# Substitutions in an antibody Fv modelled against an aldehyde-activating protein

Target, an aldehyde-activating protein from Pseudomonadota: MITGSCLCGEVSYEMEESKAGSAFHCHCSDCKKVTGSGKATVVEISENDIEIFGKCKTFEKLGSDGSHVRRAFCPICGSQMFTFVRENVGALFVKVGTMDCSSWIRPVATCWASSASPWSPPDENIKTYQGNPPPG

Starting Fv, heavy and light variable domains: VH: QITLKESGPTLVKPTQTLTLTCTVSGFKLSLFSVHWIRQPPGKALEWLGVILSRGETSYNAAFMSRLTITKDNSKNQVVLTMNNMDPVDTATYYCARNAHVTYYLFYWGQGTLVTVSS VL: DIQMTQSPSSLSASVGDRVTITCKASQDIDTELAWYQQKPGKAPKLLIYDAIYRNTGVPDRFSGSGYGTDFTFTISSLQPEDIATYFCQQGESEPLTFGQGTKLEIK

Backbone model:
């Protein structure tokens, strides 16, 4: 059982490690702005494989590929918790930094390395894309 | 595909207990909340209550003395029970599901009209 | 409880017209507001969430704006299929509460 929460604990979740999809890093400018860091690290999961407690505030912005990216954060403490993509129905992305134990996370790719800051370079040991990976 | 469907009696006599069943598919009741809402003919929607993923309930104070929401996760069923029905309780009853983290009702059943009369 | 007051209660407009409906919350709900369309005999359909975002499949002529207590729903160019009743709903806190609705008719 994998658990996580926002900084203040008002938003939390539970999921099974075996239900997690791919994890990846993203260095795009939106991910840098929403995290205040050099990248976001997320893991995909089906909405039917995660239990979420609490209410988030959301902010929606078009991604570079025209998808509608909705980012959910705790209204009390501001922690970025989830990303939903309208065009990717039934799935969501969990911000790995909110997990209580994340040592099992194995990112398979880095996206938007072209936007990576010099002080937070892409991991050399992970497959890297200059933008979004090709479909498929 | 996410669906919700209300079933139960369409006619109830005053003072009787209404029992409605919402059958869901395409999502797990163990992970999502389900709401009950009603709409009296020609009037605004009224939120009745919600049952959460873990089985906790929250009810509108106006109805809480006679309202119970239960569920059976394995049968994909959410059950509304409302005691002591009165003709003013005549309404279309809906079950609906919100999305994760928000109170917006993205998915609605088709509704079932319940008439309360002698 | 947060009261939602909607105006007008009914509206008659011509095809192609710009239609505006307003909703006022009794207390600050930030952007926690949805707009629904309901056709006779049908369940409500979510059009707008978080005051401004269109749900999947909702045409671009539908839009929303506002924050705090004052919210506006707009149909930029009214179409015959837009005949319906429109409701706002606050999503800030339980109990969820709805506006009384605006019945929209074509002249």
């Amino acid at each position: 059982m994998i658990t996580g929460s926002c900084l203040c604990g008002e938003v939390s979740y539970e999921m099974e490690e075996s239900k997690a999809g791919s994890a990846f890093h993203c260095h795009c400018s939106d991910c840098k702005k929403v995290t205040g860091s050099g990248k976001a690290t997320v893991v995909e999961i089906s909405e039917n494989d995660i239990e979420i407690f609490g209410k988030c505030k959301t902010f929606e912005k078009l991604g570079s590929d025209g998808s509608h990216v909705r980012r959910a954060f705790c209204p009390i403490c501001g922690s970025q918790m989830f990303t939903f993509v309208r065009e990717n129905v039934g799935a969501l992305f969990v911000k790995v930094g909110t997990m209580d134990c994340s040592s099992w996370i194995r990112p398979v790719a880095t996206c938007w390395a072209s936007s990576a800051s010099p002080w937070s370079p892409p991991d050399e040991n992970i497959k890297t894309y200059q933008g979004n990976p090709p479909p498929g | 595909q996410i669906t919700l469907k209300e079933s139960g009696p369409t006619l109830v006599k005053p003072t009787q207990t209404l029992t409605l069943t919402c059958t869901v598919s395409g999502f797990k009741l163990s992970l999502f909340s389900v709401h009950w809402i009603r709409q009296p003919p020609g009037k605004a929607l009224e939120w009745l209550g919600v049952i959460l993923s873990r089985g906790e309930t929250s009810y509108n104070a106006a109805f809480m003395s006679r309202l119970t929401i239960t569920k059976d996760n394995s049968k994909n069923q959410v059950v509304l029970t409302m005691n002591n029905m009165d003709p003013v309780d005549t309404a279309t009853y809906y079950c609906a599901r919100n999305a994760h983290v928000t109170y917006y009702l993205f998915y609605w059943g088709q509704g079932t009209l319940v008439t309360v009369s002698s | 409880d947060i009261q939602m007051t909607q105006s007008p209660s009914s509206l008659s407009a011509s095809v192609g017209d710009r239609v505006t409906i307003t909703c006022k919350a009794s207390q600050d709900i930030d952007t926690e507001l949805a707009w629904y369309q309901q056709k006779p005999g049908k369940a409500p359909k979510l059009l707008i969430y978080d005051a401004i975002y269109r749900n999947t499949g909702v045409p671009d002529r539908f839009s929303g704006s506002g924050y705090g207590t004052d919210f506006t729903f707009t149909i930029s160019s009214l179409q015959p299929e837009d005949i319906a009743t429109y409701f706002c709903q606050q999503g800030e806190s339980e109990p969820l509460t709805f506006g009384q609705g605006t019945k929209l008719e074509i002249k």

Binder residues carry the prefix H: (heavy) or L: (light), and target residues have none. Numbering is sequential along each chain. All structures and outcomes here are computed predictions, and none has been measured.

The site centres on the target segment from Glu47 to Glu60, together with Arg70, Phe82, Phe84 and Arg86. CDR-H1 and CDR-H2 face its acidic stretch, Glu47 to Glu51, while CDR-H3 reaches the hydrophobic residues Ile52, Cys56, Phe82 and Phe84. The light chain covers the polar surface formed by Lys55, Lys57, Thr58, Glu60, Arg70 and Arg86. Each variant is built on and compared with the working design, the best so far, which is initially the starting Fv.

## L:Tyr49Arg

The framework residue L:Tyr49, which hydrogen-bonds to Glu60 and rests against Arg70, becomes arginine. The variant underperforms in silico and is set aside. Its binding geometry is too uncertain to assign contacts. Arginine could in principle pair with Glu60, but a positive charge in place of the ring beside Arg70 may be unfavorable.

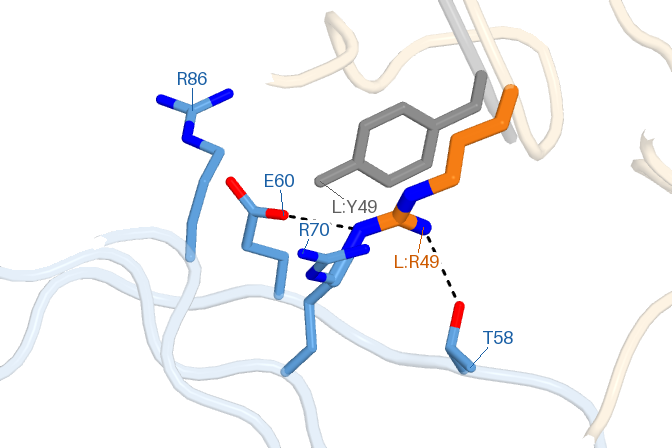
L:Tyr49Arg is shown with the old side chain in gray, the new one in orange, and target residues Thr58, Glu60, Arg70 and Arg86 in blue. The close-ups each come from a single predicted structure, whose polar contacts are dashed; a bond that most other predictions lack is treated as absent in the text.

## H:Phe32Ser + L:Thr56Tyr

Serine replaces H:Phe32, which lies against Glu47 in the CDR-H1 contact, and tyrosine replaces L:Thr56 of CDR-L2, which touches Arg86. Predicted affinity falls sharply, and neither substitution is kept. The complex cannot be modelled reliably, so lost packing at Glu47 and added bulk near Arg86 both remain possible causes.

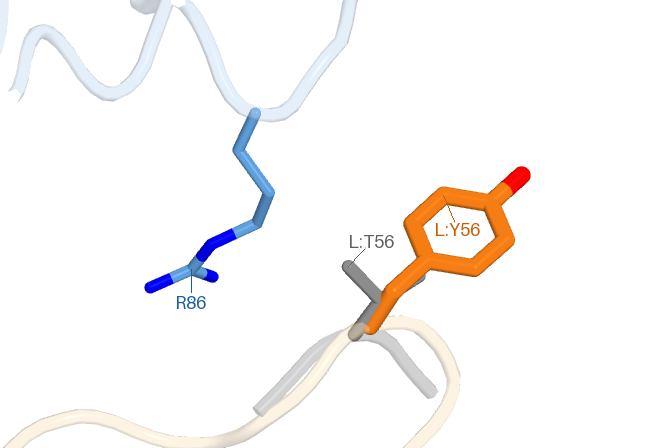
L:Thr56Tyr is shown with target Arg86.

## L:Thr31Asn + L:Glu92Tyr

L:Thr31 in CDR-L1 hydrogen-bonds to Lys57, and L:Glu92 in CDR-L3 engages Lys55 through a salt bridge and a backbone hydrogen bond. Changing them to asparagine and tyrosine is predicted to stabilize the complex, and this variant becomes the working design.

L:Asn31 only grazes Lys57 and Thr58, while L:Tyr92 keeps the backbone bond without the salt bridge. Elsewhere, L:Tyr49 gains a hydrogen bond to Arg86. The H:Arg97 salt bridge to Glu47 disappears, as does the packing of H:His100 on Phe84 and of L:Thr56 on Arg86. These changes do not readily explain the gain, and neither substitution can be credited alone.

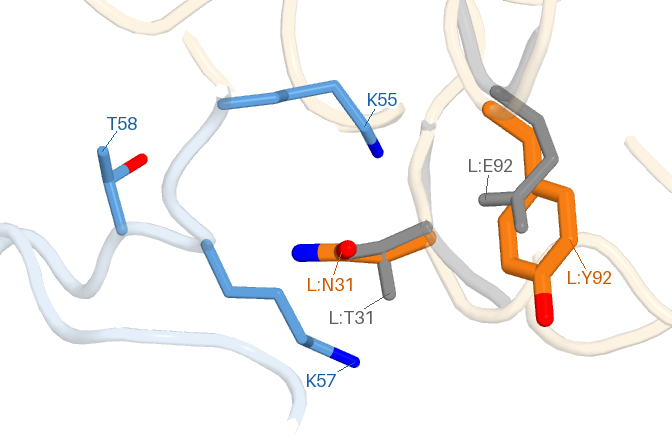
L:Thr31Asn + L:Glu92Tyr is shown with target Lys55, Lys57 and Thr58.

## H:Phe32Tyr

This substitution adds a hydroxyl to the ring that lies against Glu47. It is expected to reduce affinity and is not adopted. H:Tyr32 forms a hydrogen bond to the Glu47 backbone, but H:Arg54 no longer packs against Glu51. Accommodating the hydroxyl may disturb the neighboring fit by more than the new bond repays.

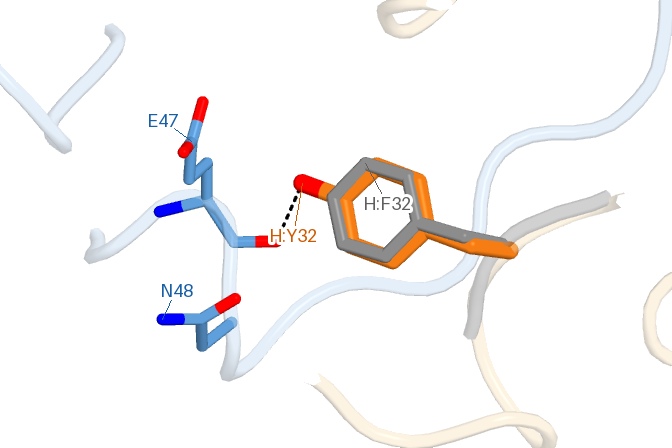
H:Phe32Tyr is shown with target Glu47 and Asn48.

## H:Phe32Val + L:Asp50Asn

Valine replaces the H:Phe32 ring at Glu47, and asparagine replaces L:Asp50, a CDR-L2 residue hydrogen-bonded to Thr58. The pair underperforms markedly in silico, leaving the working design unchanged. No dependable geometry emerges. The smaller heavy-chain side chain and the lost light-chain charge could each contribute.

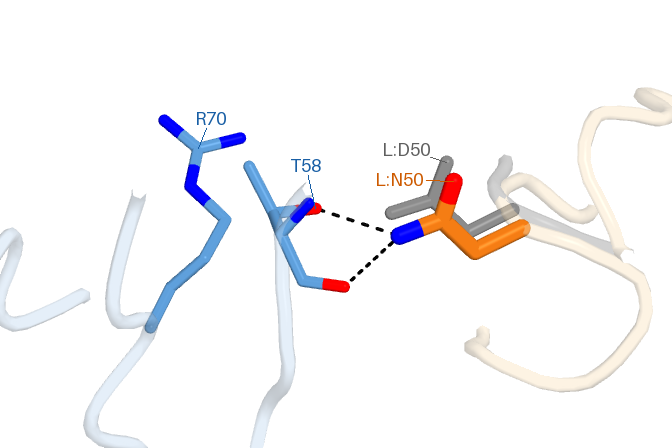
L:Asp50Asn is shown with target Thr58 and Arg70.

## L:Asp50Ser

Here L:Asp50, the hydrogen-bond partner of Thr58, alone changes to serine. Predicted affinity falls, so aspartate stays. L:Ser50 makes only marginal contact with Thr58, and the adjacent L:Tyr49 loses its contacts with Arg70 and Arg86, although H:Val101 gains packing against Ile52. Serine is probably too short to maintain the bond, and it also removes a negative charge near Arg70.

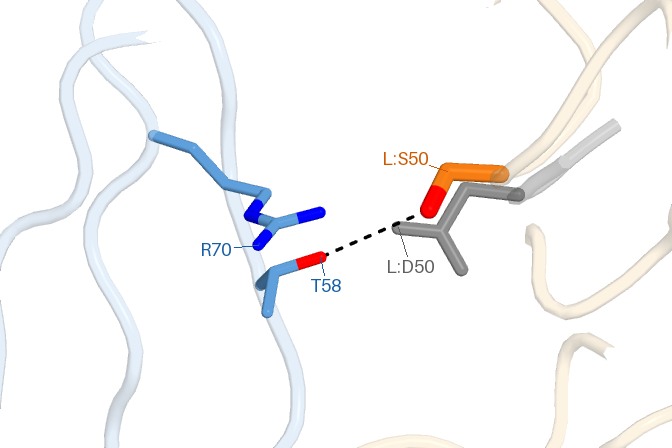
L:Asp50Ser is shown with target Thr58 and Arg70.

## H:Phe32Lys

Lysine puts a flexible, positively charged side chain where H:Phe32 meets Glu47. The substitution is predicted to destabilize the complex strongly and is discarded.

H:Lys32 hydrogen-bonds to the backbones of Glu47 and Ile50, the H:Gly26 backbone bonds to Asn48, and H:Arg97 regains its salt bridge with Glu47. However, H:His100 loses its bond to the Glu47 backbone, H:Arg54 its packing on Glu51, and L:Tyr49 its bond to Arg86. H:Lys28 also comes close to the like-charged Lys19. The new polar contacts apparently cannot compensate for the missing ring and the rearrangement around it.

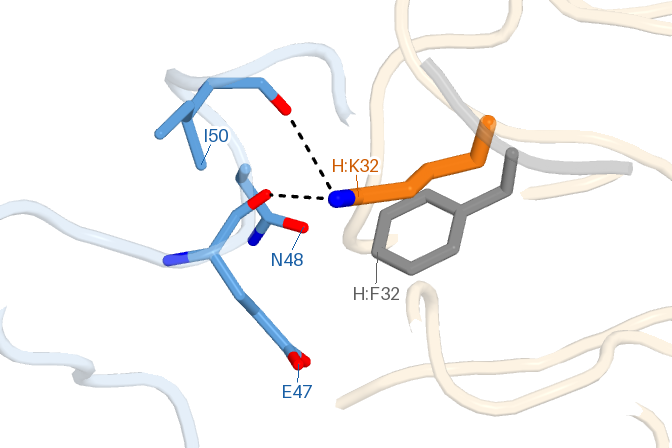
H:Phe32Lys is shown with target Glu47, Asn48 and Ile50.

## H:Tyr103Asp + L:Tyr53His

H:Tyr103 in CDR-H3 packs against Lys55, while L:Tyr53 in CDR-L2 lies on Glu60 and hydrogen-bonds to its backbone. With aspartate and histidine in their respective places, the variant underperforms in silico and is not carried forward.

H:Asp103 scarcely reaches Lys55 and forms no salt bridge despite its opposite charge. L:His53 retains the packing but not the hydrogen bond, and L:Tyr49 loses its bond to Arg86. Both replacements may be too short, though their effects cannot be separated.

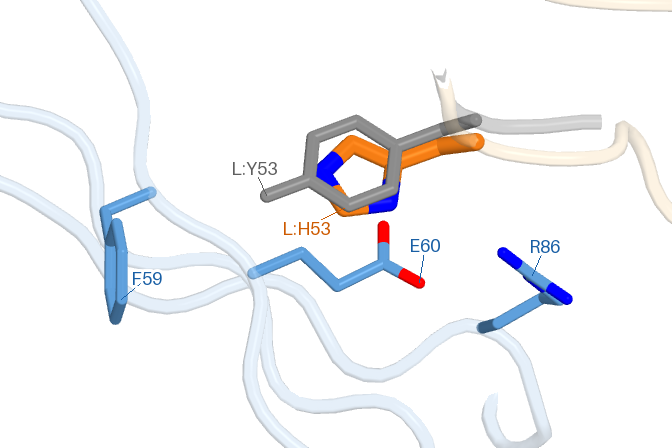
L:Tyr53His is shown with target Phe59, Glu60 and Arg86.

## H:Val101Gly

H:Val101 in CDR-H3 sits against Cys56, Phe82 and Phe84 and shares a backbone-to-backbone hydrogen bond with Cys56. Removing its side chain is expected to reduce affinity greatly, and valine is retained.

H:Gly101 preserves the backbone bond but none of the packing. Elsewhere, L:Asn31 gains a hydrogen bond to Lys57 and L:Tyr49 loses its bond to Arg86. The penalty most likely comes from uncovering the hydrophobic patch, perhaps compounded by a more flexible loop.

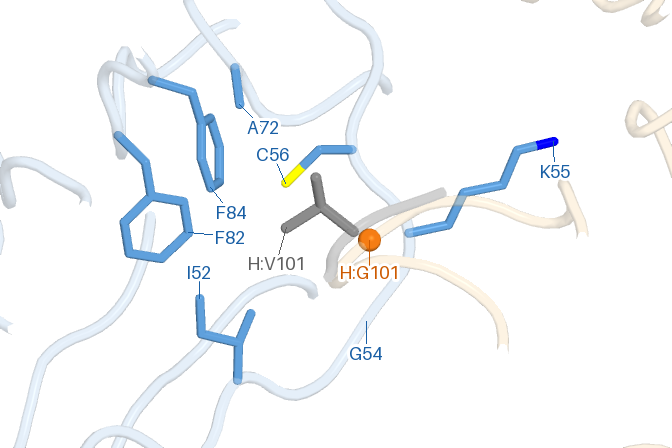
H:Val101Gly is shown with target Ile52, Gly54, Lys55, Cys56, Ala72, Phe82 and Phe84.

## L:Tyr53Phe

Phenylalanine removes the hydroxyl from L:Tyr53, which packs against Glu60 and bonds to its backbone. Predicted affinity falls, and the working design keeps tyrosine.

The ring still lies on Glu60, but the hydrogen bond is gone, as is that between L:Tyr49 and Arg86. New contacts from L:Asn31 to Lys57 and from L:Thr56 to Arg86 do not make up the difference. Consistent with the histidine variant, this suggests that the position needs the hydroxyl as well as a ring.

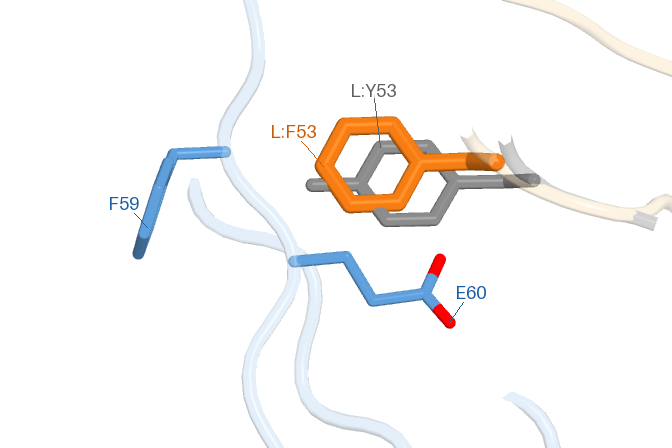
L:Tyr53Phe is shown with target Phe59 and Glu60.

## H:Phe32Leu

Leucine exchanges the aromatic side chain at Glu47 for an aliphatic one. This is predicted to destabilize the complex, so phenylalanine remains. H:Leu32 only brushes Glu47 and Asn48, although H:Arg97 pairs with Glu47 again and L:Asn31 bonds to Lys57. Hydrophobicity alone seems insufficient: taken with the tyrosine and lysine results, this points to a preference for a flat, nonpolar ring.

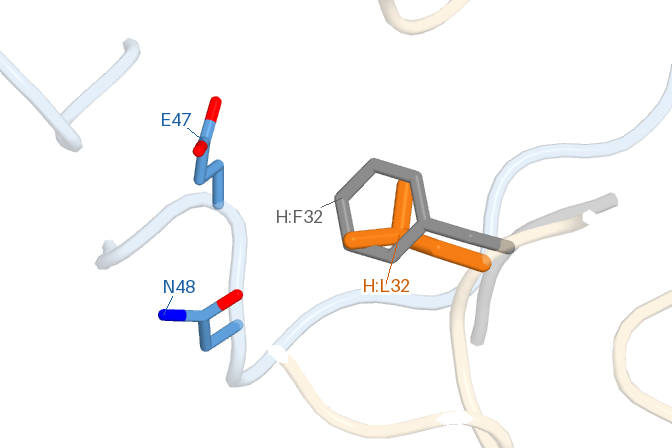
H:Phe32Leu is shown with target Glu47 and Asn48.

## H:Leu31Glu + H:Tyr103Asp

Acidic residues replace H:Leu31 of CDR-H1, which contacts Asn48, Ile50 and Glu51, and H:Tyr103, which contacts Lys55. Predicted affinity drops steeply, and the variant is rejected. Its placement on the target is uncertain. Glutamate is plausibly repelled by the acidic stretch, but loss of the H:Tyr103 ring may also contribute.

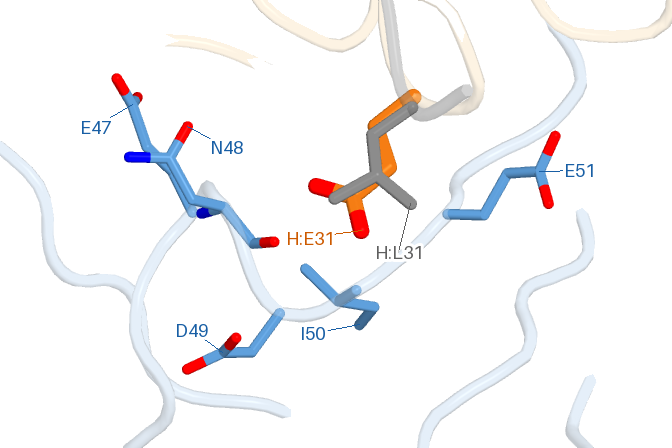
H:Leu31Glu is shown with target Glu47, Asn48, Asp49, Ile50 and Glu51.

## H:Leu52Arg

H:Leu52 in CDR-H2 has no persistent contact with the target. The arginine variant outperforms in silico and becomes the working design.

H:Arg52 makes no consistent contact either, but H:His100 now packs against Phe84 and H:Val101 against Ile52. The benefit may be indirect, through better seating of CDR-H3 or longer-range attraction to the acidic stretch. The contacts do not settle the cause.

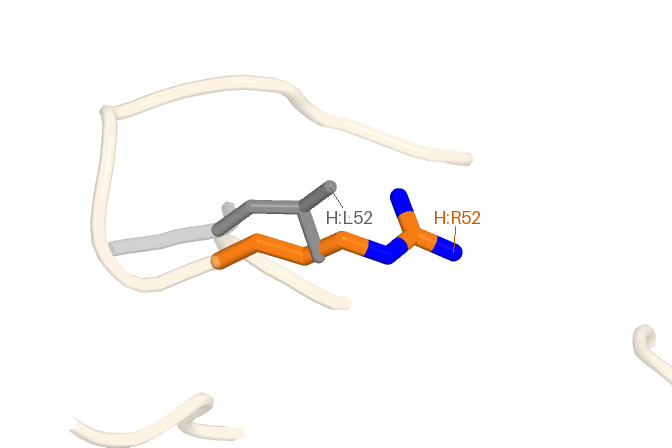
H:Leu52Arg is shown with no target residue near enough to draw.

## H:Gly26Val + L:Arg54Ile

Valine replaces H:Gly26 of CDR-H1, which lightly touches Asn48, and isoleucine replaces L:Arg54 of CDR-L2, whose backbone hydrogen-bonds to Arg86. Predicted affinity is essentially unchanged, and the pair is not adopted.

H:Val26 makes a backbone hydrogen bond to Asn48, and L:Ile54 preserves the bond to Arg86. Both positions engage the target through their main chains, which may explain the tolerance, although opposing effects could also cancel.

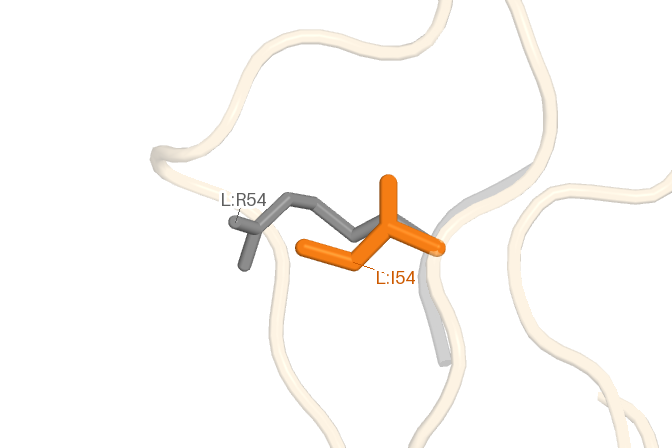
L:Arg54Ile is shown with no target residue within drawing distance.

## H:Lys28Ala + H:Leu31Met

In CDR-H1, H:Lys28 forms a salt bridge with Asp49 and bonds to the Asn48 backbone, while H:Leu31 lies along Asn48 to Glu51. With alanine and methionine at these positions, the variant performs about equally in silico, and the working design stands.

H:Ala28 loses those polar interactions and only skims Asn48. H:Met31 covers Asp49, Ile50 and Glu51, while H:Val101 loses its packing on Ile52. Either the lysine contacts contribute little, as is common for exposed salt bridges, or methionine offsets their loss.

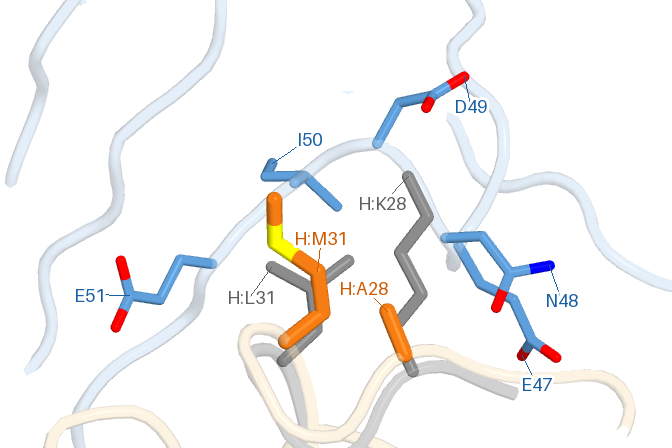
H:Lys28Ala + H:Leu31Met is shown with target Glu47, Asn48, Asp49, Ile50 and Glu51.

## H:Ala99Asp

H:Ala99 in CDR-H3, which has no regular target contact, becomes aspartate. The substitution is expected to enhance affinity and enters the working design. H:Asp99 forms a salt bridge with Arg70. The gain probably arises because the carboxylate reaches a complementary charge without sacrificing an existing contact.

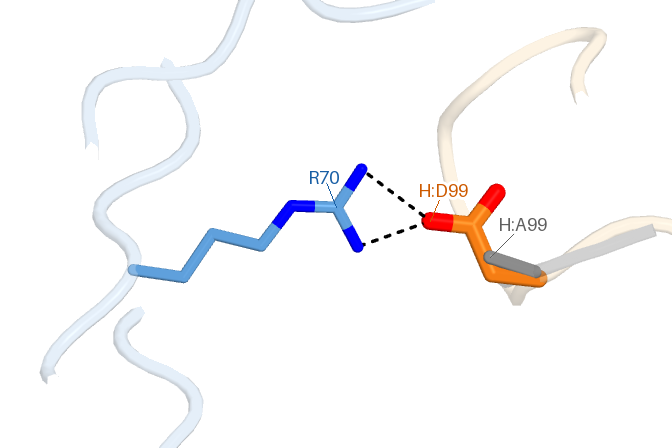
H:Ala99Asp is shown with target Arg70.

## L:Thr31Asn + L:Glu92Tyr + H:Leu52Arg + H:Ala99Asp

The best design overall combines these four substitutions. It far outperforms the starting Fv in silico, and its interface is modelled with confidence.

Final Fv: VH: QITLKESGPTLVKPTQTLTLTCTVSGFKLSLFSVHWIRQPPGKALEWLGVIRSRGETSYNAAFMSRLTITKDNSKNQVVLTMNNMDPVDTATYYCARNDHVTYYLFYWGQGTLVTVSS VL: DIQMTQSPSSLSASVGDRVTITCKASQDIDNELAWYQQKPGKAPKLLIYDAIYRNTGVPDRFSGSGYGTDFTFTISSLQPEDIATYFCQQGYSEPLTFGQGTKLEIK

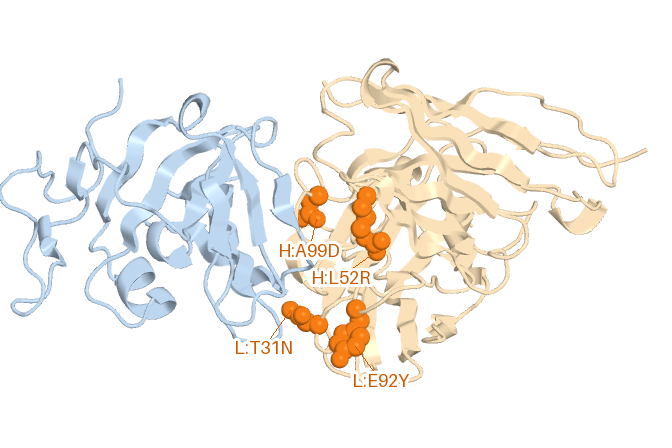
The final complex is shown with the target in pale blue, the binder in pale orange, and side chains that differ from the start as orange spheres.

For this target, the predictions favor well-fitted nonpolar side chains flanked by specific polar partners. The clearest preferences are for valine at H:101 against the hydrophobic patch around Phe82 and Phe84, and phenylalanine at H:32 against Glu47. On the polar side, they favor H:Asp99 opposite Arg70, L:Asp50 at Thr58, and tyrosines at L:49 and L:53 around Glu60. H:Arg52 and the L:Asn31 + L:Tyr92 pair are also favored, for less clear reasons. Paired substitutions more tentatively support a nonpolar residue at H:31 and tyrosine at H:103, with some latitude at H:26, H:28 and L:54.

The predictions argue against stripping the H:101 side chain, replacing the H:32 ring or adding a hydroxyl to it, shortening L:50, and removing the L:53 hydroxyl. They also disfavor trading a packed ring for a charge simply because an opposite charge lies nearby, as at H:32 and L:49. Added charge fares best in this series where the original side chain has no steady target contact to lose.